Reworking a minibinder for the cell division protein SepF, variant by variant

The target is the cell division protein SepF from an Armatimonadota bacterium; the sequence shown may be one domain of it.

Target sequence: MGVLFVRKREVYTREITTCYLRSLKHTPHIADRLKSALPVIVNVAEMPEEERTQALDFISGVAYAIDGSYDQVGDNTFLFVPGSVILLDDD

Starting binder sequence: NAEEDARERTRRLEIGGLRVTVVRKPRASPKEPRRFRITFSDQEGNPLMIVHRPLPVLPGETADQVEEKAIAIALRVFRKIPVPVQ

A model of the two together, with the target as the first chain:
């Protein structure tokens, strides 16, 4: 090989956006990001408390359907990942 | 204050052998969330992960307190997602 190839890092594991949900009707946007193989941080603190479990259950179901996973990373804050990413344990 | 809200601030840290660059974005009003771009890099300066963190500002919180919350969550996220070794 006489030409050096510059390798790019995989974008979906390098850049992560936080979404603040205010309503259950915005959960499909989170699903779309996961289906596009993008990790996403979701915060539910601005949702009515009674809707938070429903939102998290919906997004968890989507993550499961695509072999993804999730974990809590802070107060009312959850990291959801597509199936191409394996979450590591704390410490 | 309004002057801190109007300007971007970059802070460079070292945490657990990682280089961490924290960019605090300007905001137009105190009602808006603060926005942070937090970049984790190795000791050679190669970026490993970028975390975008908008955060609401709770009553009584300073910009520095909100920034520390943003860094803490970003660090926990970094520790949970494997990054490729080049």
């Amino acid at each position: 090989m006489g030409v050096l190839f510059v390798r790019k890092r995989e974008v979906y594991t390098r850049e992560i956006t936080t979404c603040y949900l205010r309503s259950l009707k915005h959960t499909p946007h989170i699903a779309d990001r996961l289906k596009s193989a993008l990790p996403v941080i979701v915060n539910v603190a601005e949702m009515p408390e009674e809707e938070r479990t429903q939102a998290l259950d919906f997004i968890s179901g989507v993550a499961y359907a695509i072999d993804g996973s999730y974990d809590q990373v802070g107060d009312n804050t959850f990291l959801f990942v597509p199936g191409s990413v394996i979450l590591l344990d704390d410490d | 204050n309004a002057e801190e809200d109007a300007r971007e601030r970059t802070r460079r840290l070292e945490i657990g052998g990682l280089r961490v660059t924290v960019v605090r974005k300007p905001r137009a009003s105190p009602k808006e969330p603060r926005r942070f771009r937090i970049t984790f890099s190795d000791q050679e300066g190669n970026p490993l992960m970028i975390v975008h963190r908008p955060l609401p500002v709770l009553p009584g919180e300073t910009a520095d307190q909100v920034e520390e919350k943003a860094i803490a969550i970003a660090l926990r996220v970094f520790r949970k997602i494997p990054v490729p070794v080049q």

The structures and binding effects described here are all computed, not measured, and any of them could be wrong.

The first variant joins two changes in the binder, M49E + V85T. It is predicted to impair binding, so the parent sequence stays as it is. M49 sits on the binder's strand 4, where its side chain lies against the target's R14 and I16. V85 is in the loop near the binder's end and has no lasting contact with the target. The variant's own complex is not modelled with confidence, so its new contacts can't be read. Glutamate gives up a nonpolar side chain for a charged one, which probably suits I16 poorly, but with two changes made together neither can be blamed alone.

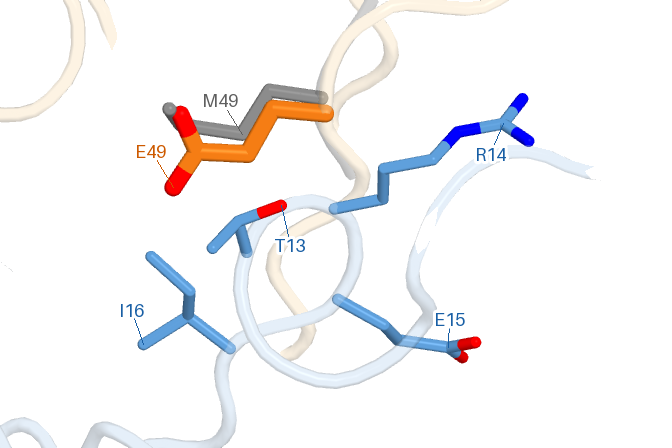
Close-up of M49E laid onto the earlier design's pose, with the old side chain in gray, the new one in orange and the target's T13, R14, E15 and I16 in blue. Dashes in these pictures mark polar contacts in a single prediction; the text follows the consensus of the predictions, so the two can differ.

The next variant is M49E by itself. Predicted binding is again weaker than for the parent sequence, which is kept. With V85 left in place, this shows that the change at 49 is enough to do harm in the model. The target's R14 is positively charged and might seem a good partner for glutamate, but any such attraction doesn't rescue the variant. The likely reason is the loss of methionine's nonpolar contact, though E15, a negative charge close by, may add to the problem. The modelled pose is too uncertain to settle it.

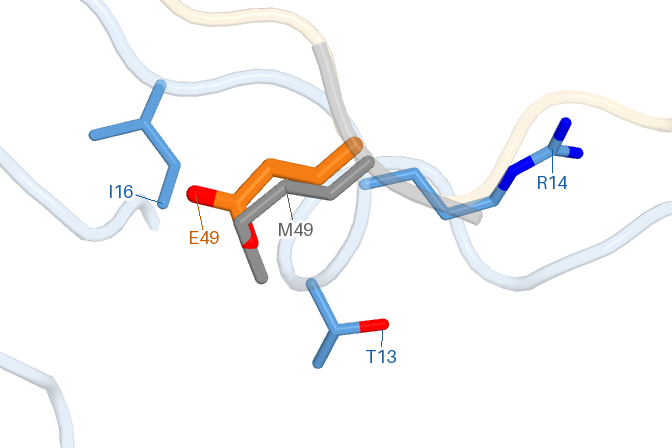
Close-up of M49E laid onto the earlier design's pose, with the target's T13, R14 and I16.

M49Q puts a side chain at the same position that is polar but carries no charge. This variant, too, is predicted to impair binding, and the parent sequence is unchanged. Glutamine is close to glutamate in size, so the comparison is useful: removing the negative charge doesn't bring the predicted binding back to the parent's level. That fits the idea that polarity itself is the trouble where methionine meets R14 and I16. Here as well, the model doesn't place the complex firmly enough to show what glutamine touches.

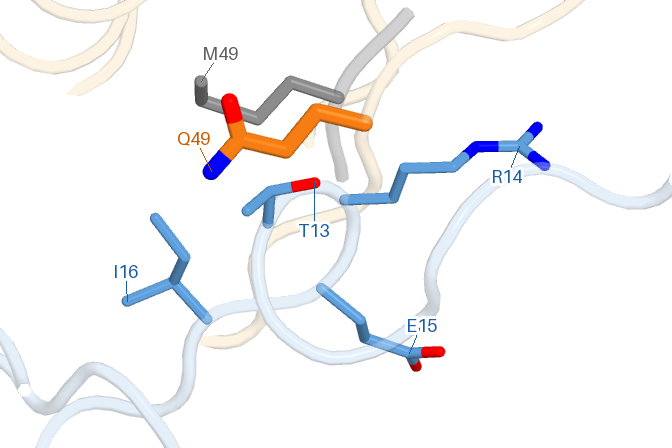
Close-up of M49Q laid onto the earlier design's pose, with the target's T13, R14, E15 and I16.

I81M moves to the loop that follows the binder's helix 2. Predicted binding is weaker, and the parent sequence carries on without the change. In the parent, I81 rests against the target's L79 and V85, two nonpolar residues. Methionine is nonpolar as well, so a loss of greasy character can't be the explanation. It is a longer, unbranched side chain, and the space may suit isoleucine's shape better, but that is only a guess, because the variant's pose is uncertain.

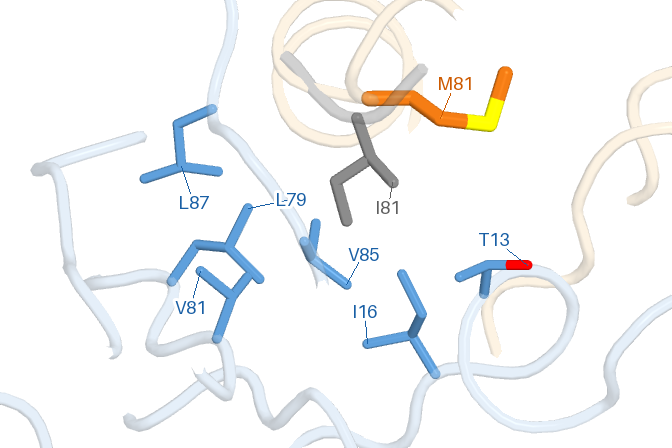
Close-up of I81M laid onto the earlier design's pose, with the target's T13, I16, L79, V81, V85 and L87.

L48F + L55Y places two aromatic side chains on strand 4. The pair is predicted to impair binding, and neither change is kept. In the parent sequence both leucines sit at the margin of the interface: L48 has only slight contact with the target's T13 and R14, and L55 only slight contact with Y20. Both replacements are bulkier, and extra size may be hard to fit there. The new contacts can't be read from an uncertain model, and nothing separates the effect of one change from that of the other.

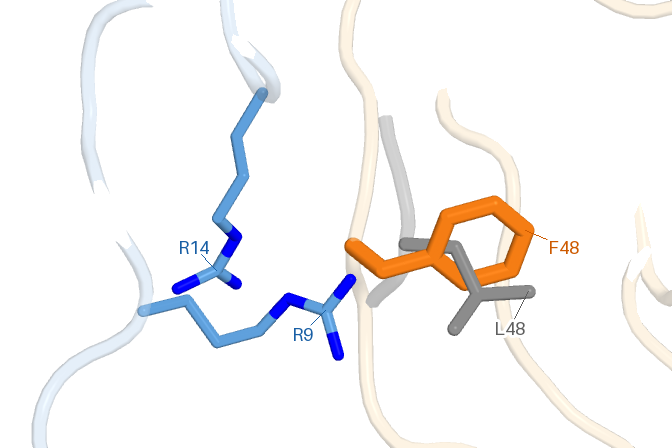
Close-up of L48F laid onto the earlier design's pose, with the target's R9 and R14.

L48M + R79G returns to position 48 and adds a change on helix 2. Predicted binding is weaker than the parent's, so the parent sequence stands. L48 touches T13 and R14 only lightly, and R79 has similarly light contact with the target's L88 and D89. The swap at 48 exchanges one nonpolar side chain for another. The one at 79 is more drastic, since glycine removes arginine's whole side chain along with its positive charge, near the negative D89. That may matter, but the two changes were not modelled apart and the pose is unclear.

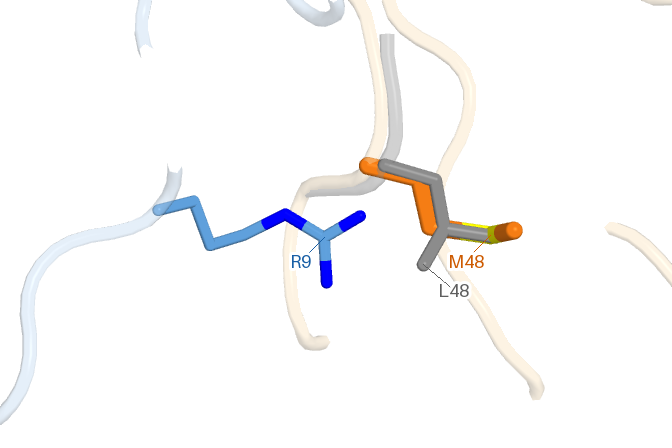
Close-up of L48M laid onto the earlier design's pose, with the target's R9.

Q86M changes the last residue of the binder. It is predicted to impair binding, and glutamine stays in the parent sequence. Q86 lies in the end loop and makes no lasting contact with the target, so there is no obvious interaction to lose. Methionine swaps a polar side chain for a nonpolar one, yet the model doesn't show with any certainty where it goes. The contacts leave this result unexplained.

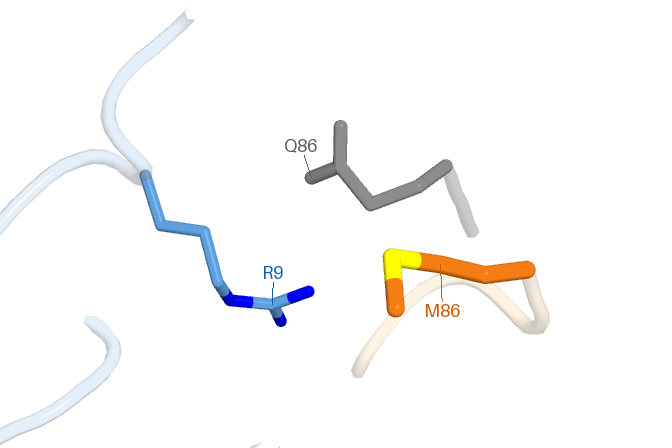
Close-up of Q86M laid onto the earlier design's pose, with the target's R9.

I81H tests a second replacement at the loop position next to helix 2. Predicted binding is weaker here too, and I81 is retained. Isoleucine's partners on the target, L79 and V85, are both nonpolar, while histidine is polar and aromatic, so a poor match is a reasonable inference. Since methionine also does worse at this position, being nonpolar doesn't seem to be enough; the particular size and shape of isoleucine may count as well. The variant's placement is again too uncertain to check this.

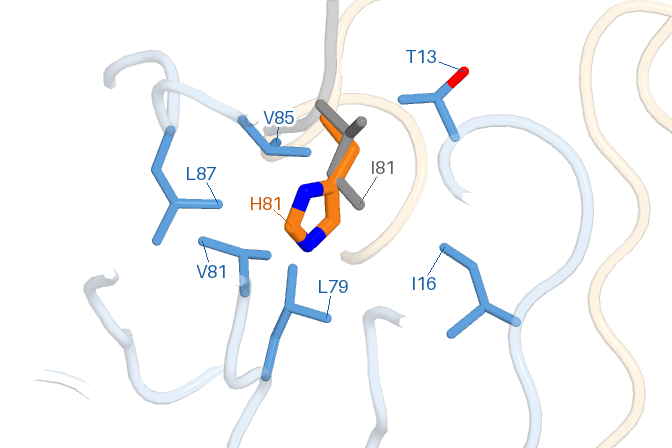
Close-up of I81H laid onto the earlier design's pose, with the target's T13, I16, L79, V81, V85 and L87.

P54I is a change towards the end of strand 4. Predicted binding is far stronger, and I54 becomes part of the parent sequence. Before the change, P54 lies against the target's Y20 and its backbone forms a hydrogen bond to that residue. Afterwards the backbone bond is no longer seen, but isoleucine rests against both T18 and Y20. Elsewhere, the binder's P33 now meets Y20, P56 reaches A45 and I73 reaches G74. A larger nonpolar side chain that covers more of the target probably helps, although the size of the gain may owe as much to these wider shifts.

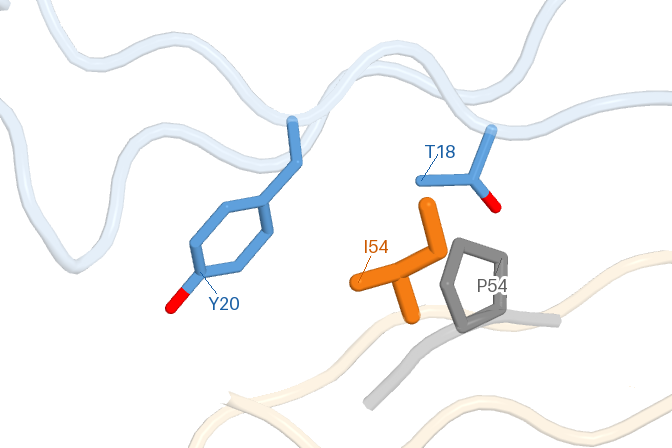
Close-up of P54I, with the target's T18 and Y20.

I50K + P82S combines a strand 4 change with one in the loop after helix 2. The variant is predicted to impair binding badly, and the parent sequence, now with I54, is kept. I50 lies against the target's T13 and E15, and its backbone pairs with R14 and I16. Lysine keeps that backbone pairing and the contact with E15 but loses T13. At 82, proline's contact with L88 disappears, while serine's backbone pairs with I86. The binder's K80 also loses its contact with D90. Lysine's charge could be unwelcome beside the target's R14, but the two changes come together, so the blame can't be divided.

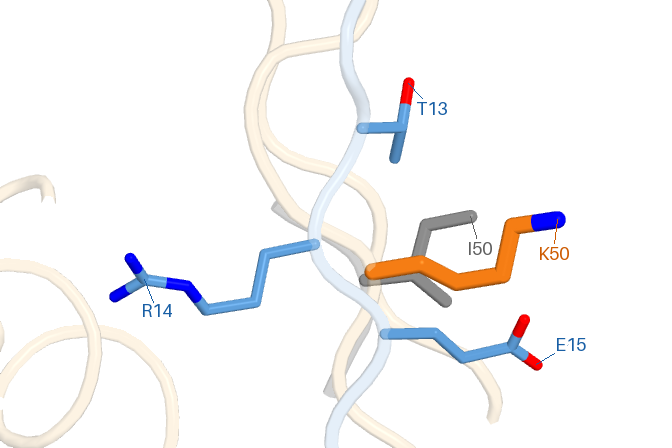
Close-up of I50K, with the target's T13, R14 and E15.

H52R sits in the middle of strand 4. Predicted binding is much weaker, and H52 stays. In the parent sequence, H52 has a hydrogen bond to the target's E15, lies against E15 and T17, and uses its backbone to bond with I16 and T18. Arginine keeps the backbone bonds and the contact with T17, and forms a salt bridge with E15. The binder's R53 even gains a hydrogen bond to T18. On paper this looks like a fair trade, so the contacts don't explain the large predicted loss. It is a useful warning that an added salt bridge does not guarantee a better design.

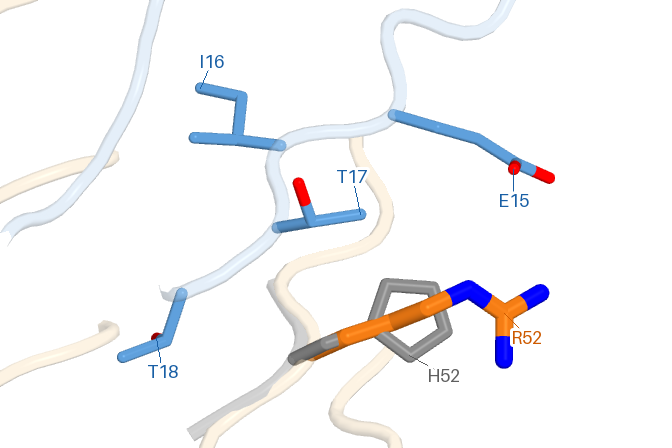
Close-up of H52R, with the target's E15, I16, T17 and T18.

R53I + P84L pairs a strand 4 change with one in the end loop. Predicted binding is stronger, and both changes join I54 in the parent sequence. R53 has only slight contact with the target's T18, I41 and T77, and I53 touches T18 and I41 just as lightly. The clearer difference is at 84, where proline has no lasting contact and leucine lies against Y12 and R14. In addition, the backbone of I54 now bonds to N43, and I73 reaches T77. The new nonpolar contact at Y12 may contribute, but the variant doesn't show which of the two changes matters more.

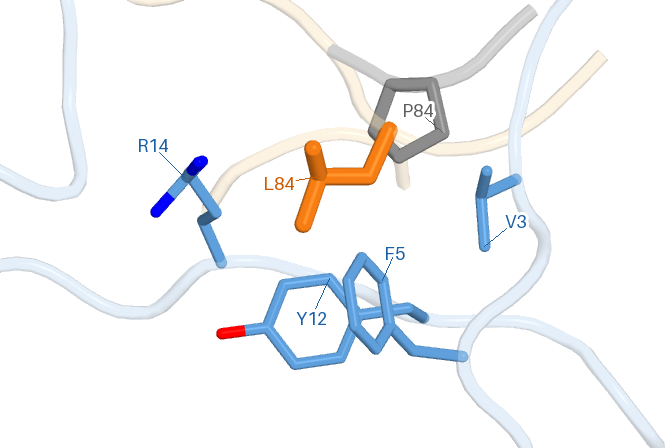
Close-up of P84L, with the target's V3, F5, Y12 and R14.

I50Y brings an aromatic side chain to position 50. Predicted binding is about the same, so the parent sequence is not replaced. Tyrosine keeps everything isoleucine has: contact with the target's T13 and E15, and backbone pairing with R14 and I16. Further away, the backbones of L84 and Q86 pair with Y12 and E10, while I81 gains contact with I16 and loses V85. Because the contacts at 50 itself are preserved, it makes sense that little changes; the extra backbone bonds bring no visible benefit in the prediction.

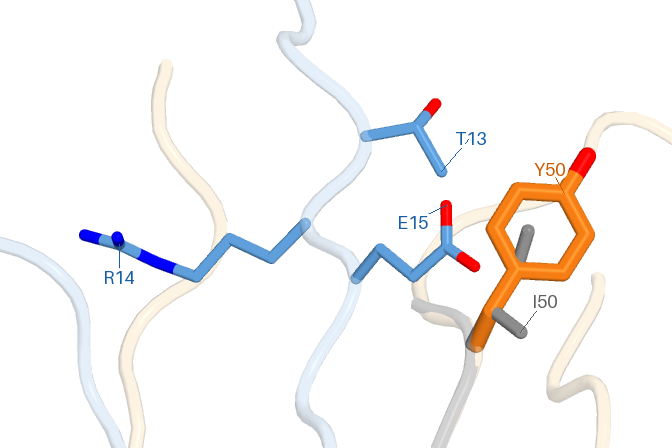
Close-up of I50Y, with the target's T13, R14 and E15.

V51S shortens a side chain on strand 4 and makes it polar. Predicted binding hardly moves, and the parent sequence keeps its valine. V51 brushes the target's I16 and I41, and serine keeps only a faint contact with I16. As in the previous variant, the backbones of L84 and Q86 pair with Y12 and E10. So little contact is at stake at 51 that losing some of it would be expected to cost little.

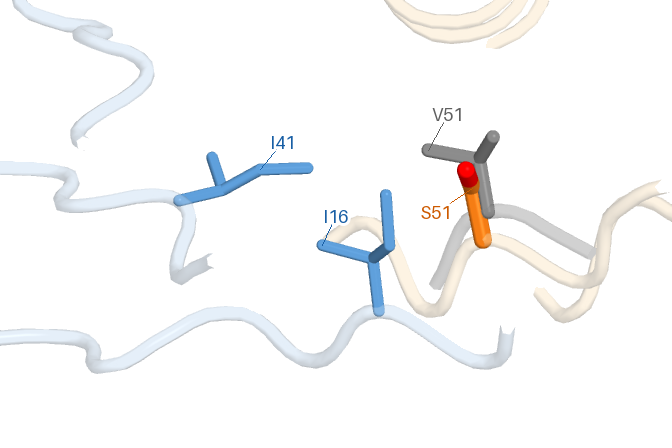
Close-up of V51S, with the target's I16 and I41.

H52V + L84A removes two side chains that touch the target. Predicted binding is nonetheless about level with the parent sequence, which is kept. Valine loses histidine's hydrogen bond to E15 and its contact there, but still meets T17 and keeps the backbone bonds to I16 and T18. Alanine at 84 no longer reaches Y12 or R14. Pairing between the backbones of L48 and R14 is lost too, as is the contact between M49 and R14. In return, the binder's R37 forms a salt bridge with E15, which may offset part of the loss. The pair suggests that neither side chain is indispensable, though one change could be masking the other.

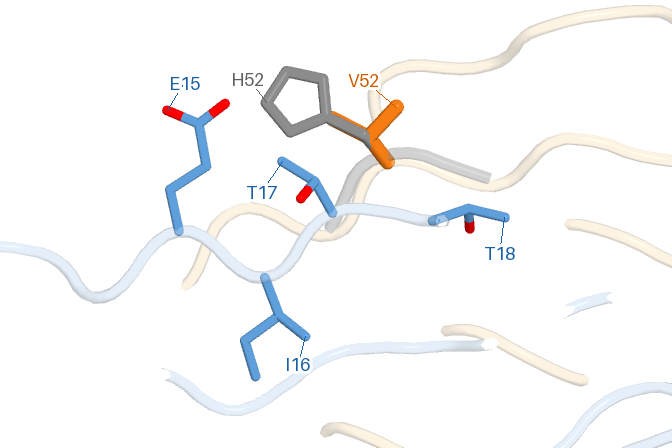
Close-up of H52V, with the target's E15, I16, T17 and T18.

L48I + L55I exchanges two strand 4 leucines for isoleucines. The predicted effect is negligible, and the parent sequence goes forward unaltered. I48 keeps the backbone pairing with the target's R14. At 55, leucine's slight contacts with Y20, N43 and T77 shrink to a slight contact with N43. L84 and Q86 again gain backbone pairing with Y12 and E10. Leucine and isoleucine are equal in size and both nonpolar, so a small effect is no surprise.

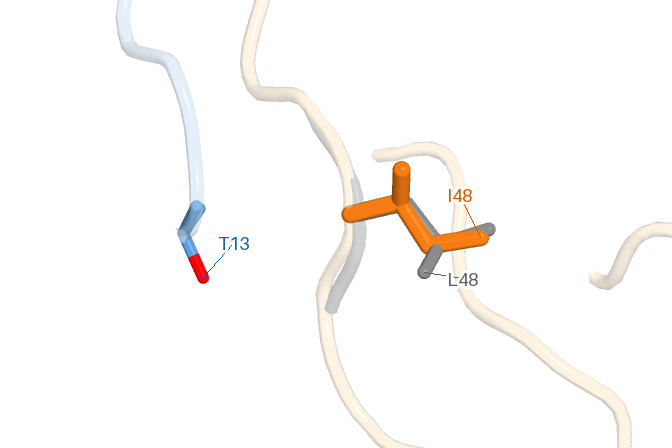
Close-up of L48I, with the target's T13.

V51W puts a large aromatic side chain where valine was. Predicted binding is far weaker, and valine remains. Tryptophan makes fuller contact with the target's I16 and I41 than valine does, and the side chain of K80 gains a hydrogen bond to the backbone of L88. But other contacts go: the backbone pairing of L48 with R14, the backbone bond from I54 to N43, and the contact between P56 and A45. The likely reason is size, since the small serine is tolerated at 51 and the bulky tryptophan is not.

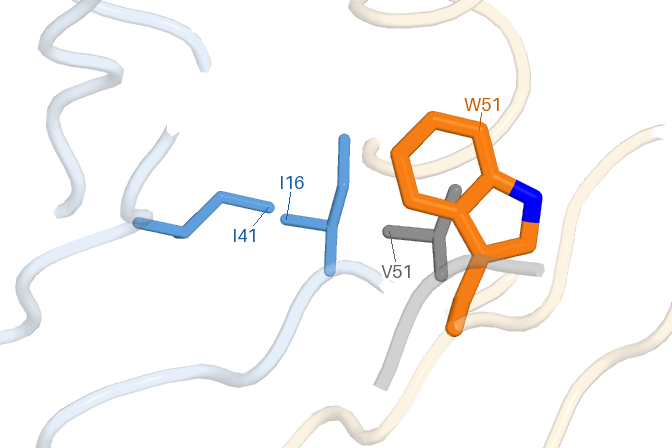
Close-up of V51W, with the target's I16 and I41.

The best design overall is therefore the starting binder with three changes, R53I, P54I and P84L. Its predicted binding is far stronger than that of the starting sequence, and its interface is modelled with confidence.

Final binder sequence: NAEEDARERTRRLEIGGLRVTVVRKPRASPKEPRRFRITFSDQEGNPLMIVHIILPVLPGETADQVEEKAIAIALRVFRKIPVLVQ

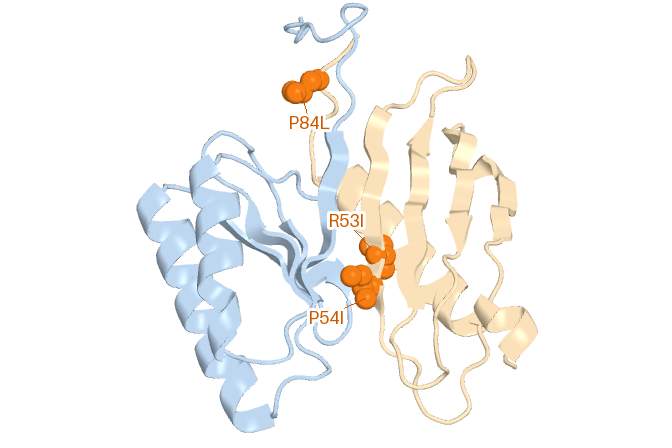
The whole final complex, with the target in pale blue, the binder in pale orange and the side chains that differ from the start as orange spheres.

What the predictions favor on this target is, first, a binder strand running along R14 to T18. In the final model, the backbones of L48, I50 and H52 pair with that stretch. The side chains beside it have different needs. Position 49 favors nonpolar methionine against R14 and I16, and both polar replacements do worse. Position 50 accepts isoleucine or tyrosine; lysine there is best avoided, with the caution that it was only modelled alongside P82S. Position 51 should stay small, because serine is tolerated and tryptophan is not.

At 52, histidine serves well and arginine is predicted to be costly, despite its salt bridge with E15. Valine may be acceptable, but it was only modelled together with L84A. Position 54 gives the clearest gain, with isoleucine covering T18 and Y20 better than proline. At 84, leucine can reach Y12 and R14, but its own share of the benefit is unproven. At 48 and 55, isoleucine looks harmless, while the aromatic pair does not.

The other side of the interface is carried by helix 2 and the loop after it. V77 fills a nonpolar patch formed by I41, V73 and L79, and K80 forms salt bridges with the acidic D71 and D90. Neither was varied, so keeping them is the cautious choice rather than a tested rule. I81 was varied, and isoleucine is favored over both methionine and histidine beside L79 and V85. Overall, the predictions favor well-fitted nonpolar side chains around I16, Y20 and L79, and a positive charge near D71 and D90. They advise against polar groups at 49, excess bulk at 51, and the assumption that any added contact must improve binding.